The target is a thioesterase from Mycoplasmatota, and the sequence used here may be one domain of the protein.

Target sequence: MKYEILLKDYPLITYDKIRYQDTDRQGHVNNANFPAFIETGRVELLYNPDKPLHHEDCHFVLAHISYDLLNEINYPGKVDIGARITKIGNSSIAFEHALFQNDVLVCKGTSVVVHVSKLTKKSVSLSEETKLYLSHFL

The design begins as a minibinder of 75 residues: QKPFADMTPEERREALRRAIEKFREYFDDDVDFPLEPNVERAEVFTLDDGTYVTQFYYYDGDTLTGVFILFLFLQ

Modelled complex:
Amino acid sequence: MKYEILLKDYPLITYDKIRYQDTDRQGHVNNANFPAFIETGRVELLYNPDKPLHHEDCHFVLAHISYDLLNEINYPGKVDIGARITKIGNSSIAFEHALFQNDVLVCKGTSVVVHVSKLTKKSVSLSEETKLYLSHFL
Amino acid sequence: QKPFADMTPEERREALRRAIEKFREYFDDDVDFPLEPNVERAEVFTLDDGTYVTQFYYYDGDTLTGVFILFLFLQ
């Protein structure tokens, strides 16, 4: 049985508007811009002003990102962005990402962020309350 | 240490393993990364803030099909 990846199956869904500056001369989105679309999928969870997940004086730093370029993304339009959490570490969060344009899967990726003190530059454990909340997005 | 492009595949794997070990020690976290041992194209550079970046490219013929990036925040 072949597994199909659908946007609706992701617990975290958002989008980005494609800007003209994101494209190459032929109107296709440059591969260097995919990390920014993937970041949009993370930051709406991590930095929601109504429920920020970082401690005071902490932030999330990107430790890893990978992505597979499955189809081209075209201007104009939008890219729909699905994300789920795949692992909750002591101070780290791993994500899976899927990007769609017009219901066509164009990119799959993964990323890992680490919760870090701006003051000490060292990792800081996520609270147990935060870890429980994050588990709803597995 | 010599440039990543001049390393043998075995030297590259060892350098990546050491970088991941330093990452885990620095962050005191059992984070897991997908290891990608079979890459023939990689770039290694340091950002202005001292972050060490390893970037791997995957191709099917002349077509870029994937990118893998590891950021080693050392500050």
């Amino acid at each position: 049985m072949k597994y199909e990846i659908l946007l609706k199956d992701y617990p975290l869904i958002t989008y980005d508007k494609i800007r003209y500056q994101d494209t190459d001369r032929q109107g296709h989105v440059n591969n260097a811009n995919f990390p920014a679309f993937i970041e949009t999928g993370r930051v709406e969870l991590l930095y929601n002003p109504d429920k920020p997940l970082h401690h005071e004086d902490c932030h999330f730093v990107l430790a890893h990102i990978s992505y597979d370029l499955l189809n081209e993304i075209n201007y104009p339009g939008k890219v729909d962005i699905g994300a789920r959490i795949t692992k909750i570490g002591n101070s780290s969060i791993a994500f899976e990402h899927a990007l769609f344009q017009n219901d066509v899967l164009v990119c799959k990726g993964t990323s890992v962020v680490v919760h870090v003190s701006k003051l000490t530059k060292k990792s800081v454990s996520l609270s147990e309350e935060t870890k429980l909340y994050l588990s709803h997005f597995l | 240490q010599k440039p990543f492009a001049d390393m043998t595949p075995e030297e590259r794997r060892e350098a990546l393993r050491r970088a991941i070990e330093k990452f885990r020690e620095y962050f005191d976290d059992d984070v897991d990364f997908p290891l990608e041992p079979n890459v023939e194209r990689a770039e290694v550079f340091t950002l202005d803030d001292g972050t060490y970046v390893t970037q791997f490219y995957y191709y099917d013929g002349d077509t870029l099909t994937g990118v893998f990036i590891l950021f080693l925040f050392l500050q």

The site centres on a target strand running from Leu62 to Leu69. Beside it lie Val112, Val114 and Val116, a polar patch made of Lys87 and Gly89 to Ser92, and a loop from Thr120 to Ser123. In the starting design, the binder's third strand pairs antiparallel with the target strand, through backbone hydrogen bonds from binder Thr65, Val67, Ile69 and Phe71 to target Leu69, Tyr67, Ile65 and Ala63, respectively. The binder's first helix brings Phe23, Tyr26 and Phe27 to the area around target Val114, Lys121 and Ser123. The binder loop that follows reaches the polar patch, Val112 and His64.

All structures and binding outcomes described here are predictions, with no affinity measurements behind them. Each round makes a substitution in the template, meaning the best design so far, and is judged against it.

Round 1 makes L70F in the binder's third strand, and predicted affinity is essentially unchanged. Leu70 only grazes target Ala63 and His64, and the phenylalanine grazes Ala63 alone. A hydrogen bond between the binder's Ile69 backbone and target His64 also disappears. The larger ring seems to be accommodated here without finding any useful new surface, and the starting design remains the template.

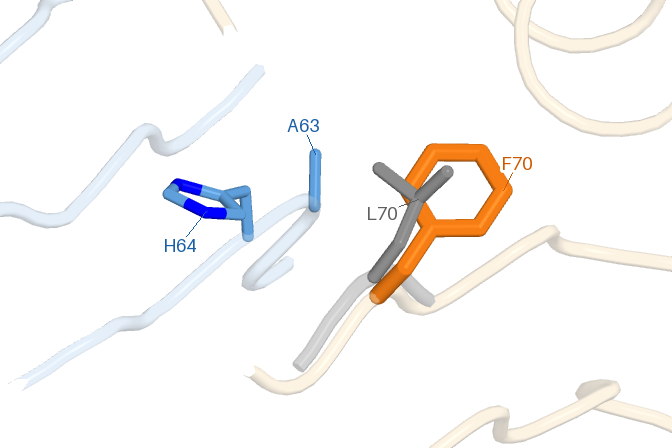
L70F is shown beside target Ala63 and His64, with the old side chain in gray, the new one in orange and target residues in blue. Dashes in these pictures mark polar contacts in a single prediction; the description keeps to bonds found in a majority of the models.

In round 2, P34G has no appreciable effect on predicted binding. Pro34, in the binder loop, rests against target His64, whereas the glycine makes no consistent contact with the target. Since glycine removes both that contact and proline's restraint on the backbone, neither appears to contribute much in this design. The template keeps its proline.

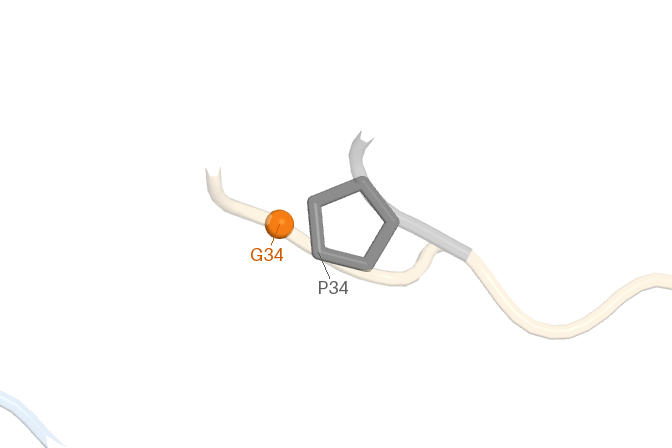
P34G is shown with the old binder laid onto the new pose, and no target residue is close enough to be drawn.

Round 3 tries F71W, which is predicted to bind about as well as the template. Binder Phe71 lies against target Leu62 and Ala63 and forms a backbone hydrogen bond with Ala63. Tryptophan preserves these interactions and extends to target His64 and Ile65, while binder Phe33 picks up a contact with target Val112. There is evidently room for a larger aromatic group, but the wider contact brings no predicted gain, so Phe71 stays.

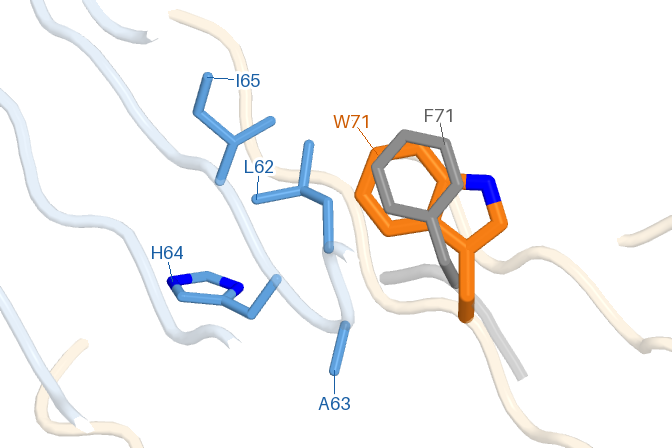
F71W is shown with target Leu62, Ala63, His64 and Ile65.

With L70A in round 4, the predicted effect is negative. The variant cannot be placed reliably on the target, so there are no new contacts to compare. Leucine's faint contact with target Ala63 and His64 hardly explains the loss. One possibility is that a sizeable side chain, whether leucine or phenylalanine, supports the binder's own structure around the pairing strand, and alanine is too small to do so. The substitution is dropped.

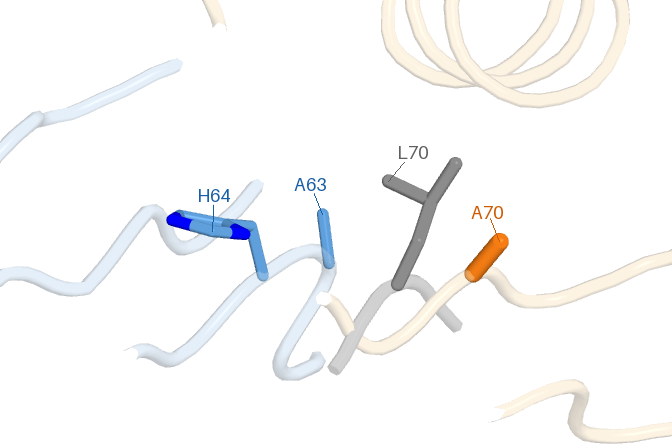
L70A is shown near target Ala63 and His64, with the variant laid onto the earlier design's pose.

Round 5 introduces G66I, and predicted affinity decreases sharply. Binder Gly66 sits between two residues that pair with the target backbone, and it only brushes target Tyr67, Asp68 and Leu69. With isoleucine there, the complex has no well-defined arrangement. Isoleucine usually suits a strand, so the likelier difficulty is space: a branched side chain may crowd either the target or the neighbouring parts of the binder. Glycine is retained.

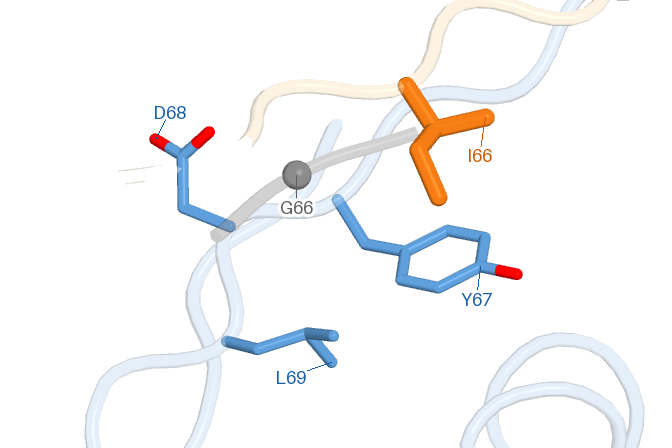
G66I is shown near target Tyr67, Asp68 and Leu69, with the variant laid onto the earlier design's pose.

F71H, in round 6, is predicted to impair binding. Where binder Phe71 covers target Leu62 and Ala63, the histidine variant yields no trustworthy bound structure. Histidine is aromatic too, but smaller and much more polar. Given that tryptophan is tolerated, this position probably needs a broad, mostly nonpolar face against those two aliphatic residues. The template is unchanged.

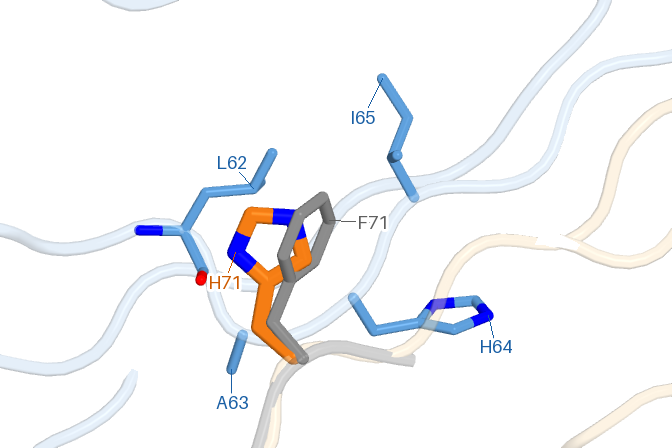
F71H is shown with target Leu62, Ala63, His64 and Ile65.

Round 7 makes I69L, and the modelled interaction gets weaker. Binder Ile69 pairs with the backbone of target Ile65 and also lies against that residue, while the leucine variant's placement is uncertain. The two side chains have the same size and similar hydrophobicity, which points to shape. Isoleucine branches at the beta carbon, a feature that favors an extended backbone, whereas leucine branches one atom farther out. Ile69 stays in place.

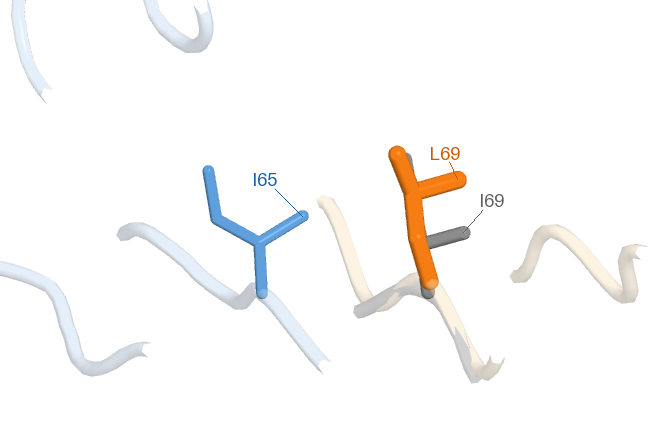
I69L is shown with target Ile65.

Round 8 puts I69V at the same position, and the predicted effect is neutral. Valine keeps the backbone pairing and packing with target Ile65, as well as the hydrogen bond from its backbone to target His64. Set beside the leucine result, this suggests that beta branching matters more than isoleucine's extra carbon. Valine offers no advantage, however, and is not carried forward.

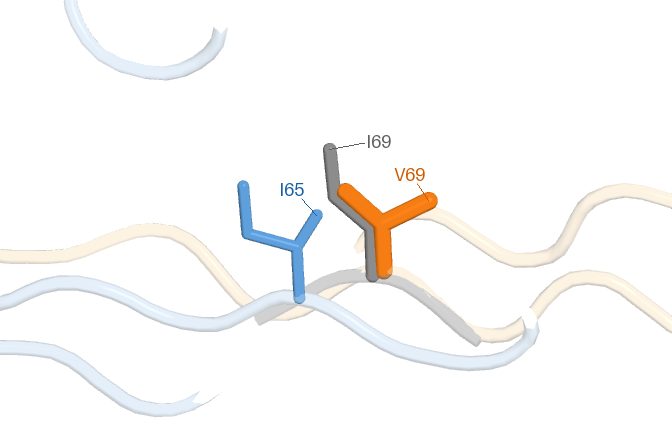
I69V is shown with target Ile65.

In round 9, the G66L variant is predicted to bind more weakly. The glycine's light contact with target Tyr67, Asp68 and Leu69 again gives way to a complex that cannot be modelled with confidence. The penalty is smaller than with isoleucine, but it shows that beta branching is not the whole problem at this position. Bulk itself seems unwelcome, and the template keeps Gly66.

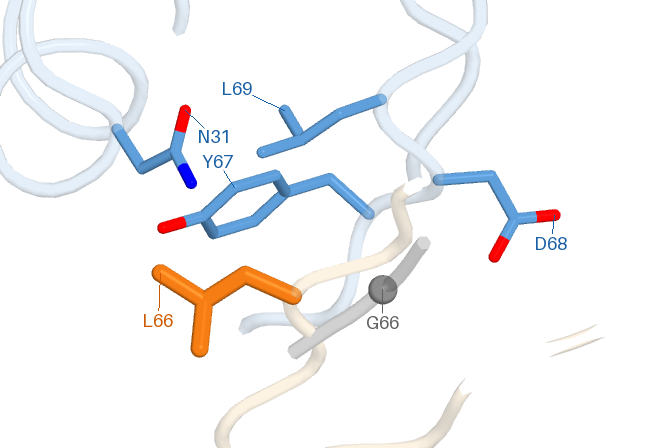
G66L is shown with target Asn31, Tyr67, Asp68 and Leu69.

Round 10 makes D29E in the binder loop, and predicted affinity increases substantially. Asp29 hydrogen bonds to the backbone of target Asn90, Ser91 and Ser92 and to both serine side chains. Glutamate gives up the bond to the Ser92 backbone but keeps the others, and it now lies closely against Ser91 and Ser92 as well as Asn90. Backbone amides and serine hydroxyls make a good pocket for a carboxylate, and the extra methylene may let it sit there while the binder loop settles more comfortably.

Contacts shift elsewhere too. Binder Tyr26 comes to rest against target Lys121, and the binder's Asp32 backbone gains a hydrogen bond to target His64. The backbone bonds from binder Asp30 to target Lys87 and from binder Ile69 to target His64 are lost. The benefit may therefore be spread beyond the pocket. The D29E design becomes the template.

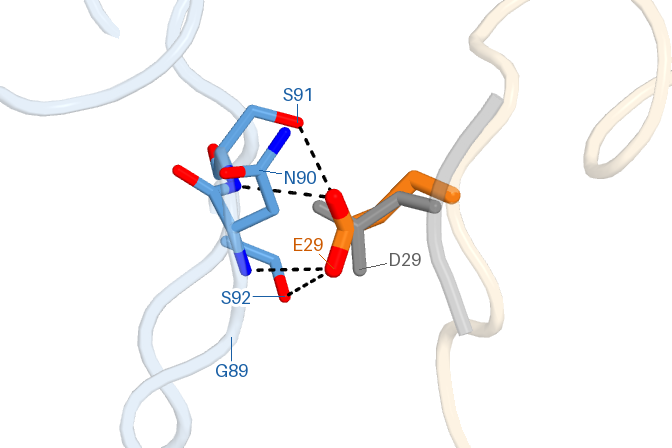
D29E is shown with target Gly89, Asn90, Ser91 and Ser92.

For V31L in round 11, the predicted effect is negative. Binder Val31 sits against target Val112, but leucine loses that contact and only skims target Ser92. Binder Glu29 also loses its packing with target Ser91 and Ser92, and binder Tyr26 its contact with target Lys122, although the Ile69 backbone bond to target His64 returns. The longer side chain probably fits poorly against Val112 and displaces the loop that carries the glutamate. Val31 is kept.

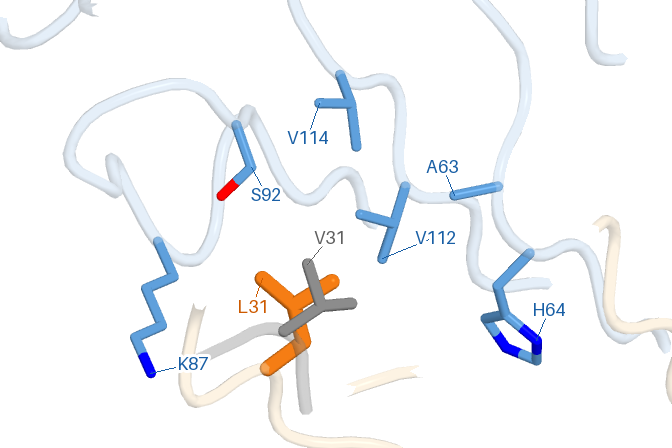
V31L is shown with target Ala63, His64, Lys87, Ser92, Val112 and Val114.

Round 12 tests I69W, which is predicted to impair binding severely. The template's Ile69 pairs with target Ile65 and nestles against it, while the tryptophan variant finds no dependable position on the target. An indole is far larger than the isoleucine or valine tolerated here, and it lacks their beta branch. It plausibly prevents the two strands from closing up, and the substitution is discarded.

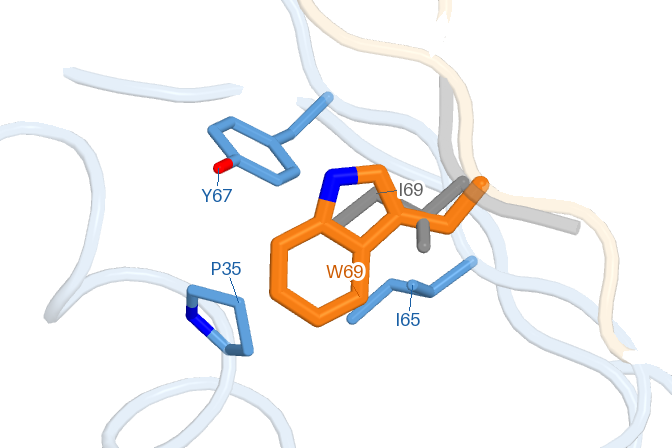
I69W is shown with target Pro35, Ile65 and Tyr67.

With F33Q in round 13, the modelled interaction gets much weaker. Binder Phe33 lies against target His64, whereas glutamine has no persistent partner on the target. Binder Phe27 gains a contact with target Ala63 but loses its packing with Val116 and Ser123, and binder Glu29 loses a hydrogen bond to target Ser91. These wider changes suggest that the ring helps position the loop and the end of the helix, which a flexible polar side chain cannot do. Phe33 remains.

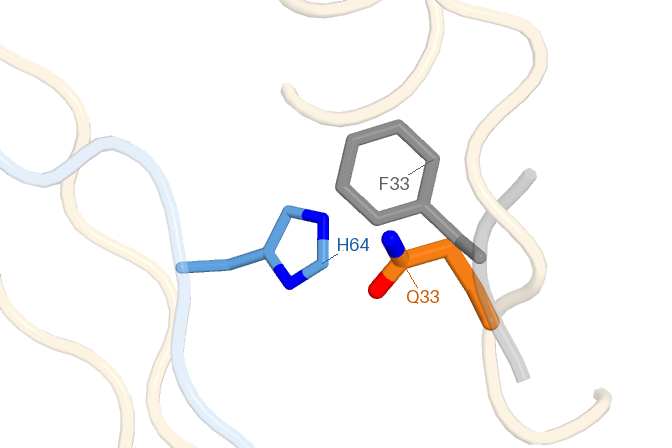
F33Q is shown with target His64, with the old binder laid onto the new pose.

Round 14 makes F68S in the pairing strand, and the variant is predicted to bind more tightly. Binder Phe68 lies across target His64 and Ser66, and serine replaces that packing with a hydrogen bond to Ser66. These two target residues are polar, so a small hydroxyl group may suit them better than a large nonpolar ring. Whether the gain comes from the new bond or from removing bulk cannot be separated. F68S joins D29E in the template.

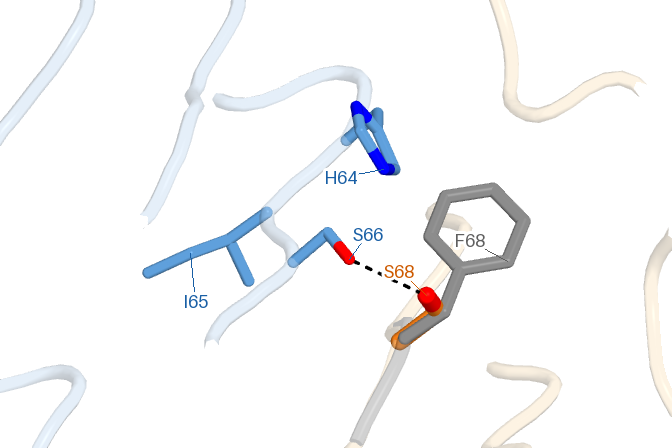
F68S is shown with target His64, Ile65 and Ser66.

In round 15, G66K decreases predicted affinity. Unlike the glycine, which only brushes target Tyr67 to Leu69, lysine makes a definite contact with target Asp68. No salt bridge appears despite the opposite charges, and binder Phe23 loses its contact with target Val114. Together with the isoleucine and leucine results, this suggests that a large side chain here disturbs the overall fit, even when it is flexible and has a plausible partner. The template retains glycine.

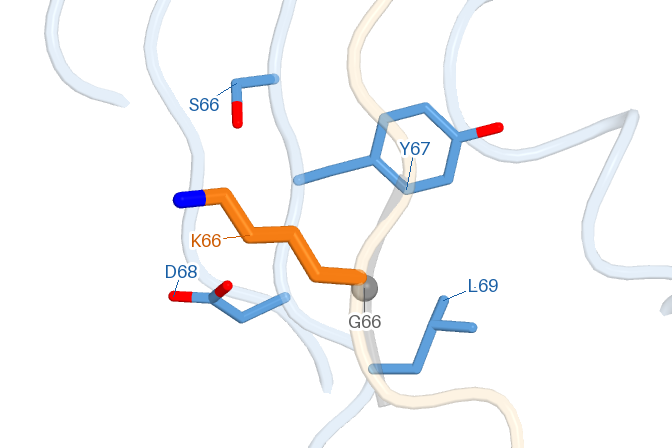
G66K is shown with target Ser66, Tyr67, Asp68 and Leu69.

Round 16 introduces F33I, and the predicted effect is strongly negative. In the current template, binder Phe33 contacts both Ala63 and His64 of the target, but isoleucine reaches only His64. Binder Phe23 loses target Val114, the salt bridge from binder Asp32 to target Lys87 breaks, and binder Ser68 switches its hydrogen bond from target Ser66 to His64. Since both glutamine and isoleucine do so poorly, hydrophobicity alone seems insufficient, and the size and flatness of the ring probably matter. Phenylalanine stays.

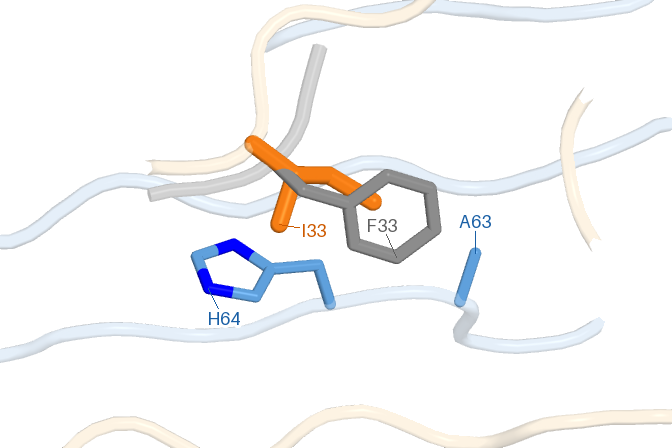
F33I is shown with target Ala63 and His64.

Round 17 repeats L70F, now alongside Glu29 and Ser68, and the variant is predicted to bind much more weakly. Leucine and phenylalanine both lie against target His64, so the local contacts do not explain the drop. Elsewhere, binder Glu29 loses its hydrogen bond to the backbone of target Asn90, and binder Ser68 trades target Ser66 for His64. Position 70 now sits more closely against the target than in round 1, which may leave less freedom to absorb a ring. A substitution that is neutral in one template can thus be costly in another, and Leu70 is kept.

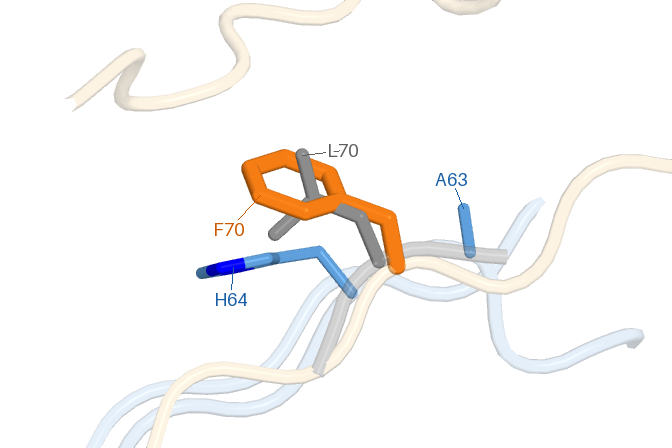
L70F is shown with target Ala63 and His64.

Round 18 returns to V31L, this time with Ser68 present, and predicted affinity decreases steeply. Valine's firm contact with target Val112 becomes a marginal one with leucine. Binder Ser68 gains a hydrogen bond to target His64, but packing is lost between binder Phe23 and target Val114, binder Phe27 and target Lys122, and binder Glu29 and target Ser91. As in round 11, the longer residue appears to loosen both the loop and the adjoining helix. Valine stays in the template.

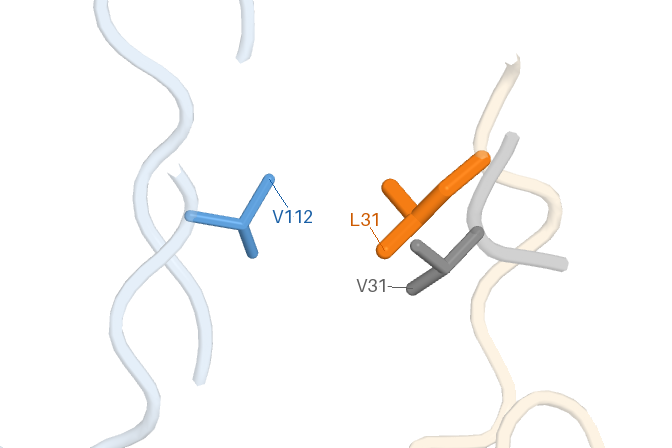
V31L is shown with target Val112, with the old binder laid onto the new pose.

The best design overall is the round 14 template, which carries D29E and F68S. Its interface is modelled with confidence, and it is predicted to bind much more tightly than the starting design.

Final sequence: QKPFADMTPEERREALRRAIEKFREYFDEDVDFPLEPNVERAEVFTLDDGTYVTQFYYYDGDTLTGVSILFLFLQ

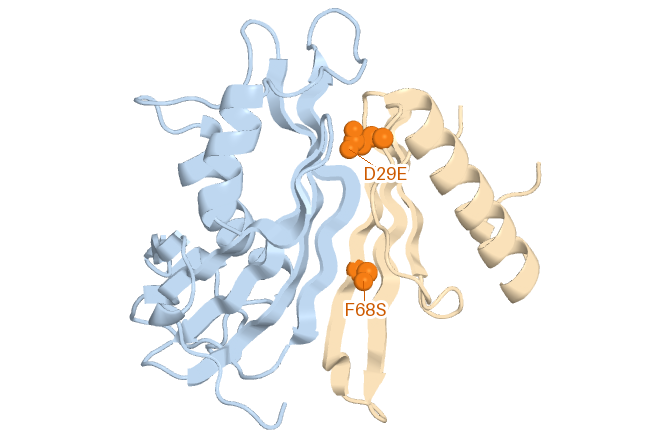
The whole final complex is shown with the target in pale blue, the binder in pale orange and the side chains that differ from the start as orange spheres.

Against this target, the predictions favor a binder strand that pairs with the target backbone from Ala63 to Leu69 and carries side chains matched to each step along it. Binder position 66 does best as glycine, and position 68 prefers serine to phenylalanine opposite target Ser66. Position 69 needs a compact, beta-branched residue, isoleucine or valine, against target Ile65. Leucine is the safest choice at position 70, and position 71 suits phenylalanine or tryptophan over target Leu62 and Ala63.

In the binder loop, the predictions favor glutamate at 29 for the pocket at target Asn90 to Ser92, valine at 31 against target Val112, and phenylalanine at 33 over target Ala63 and His64. Pro34 appears dispensable, at least in the starting design. Binder Phe23, Tyr26 and Phe27 cover target Val114, Val116 and Lys121 to Ser123, while binder Asp32 forms a salt bridge with target Lys87, but none of these binder residues is tested by substitution. The predictions argue against bulky side chains at 66, leucine or tryptophan at 69, alanine at 70, histidine at 71, leucine at 31 and loss of the ring at 33. They also disfavor phenylalanine at 70 once Glu29 and Ser68 are in place.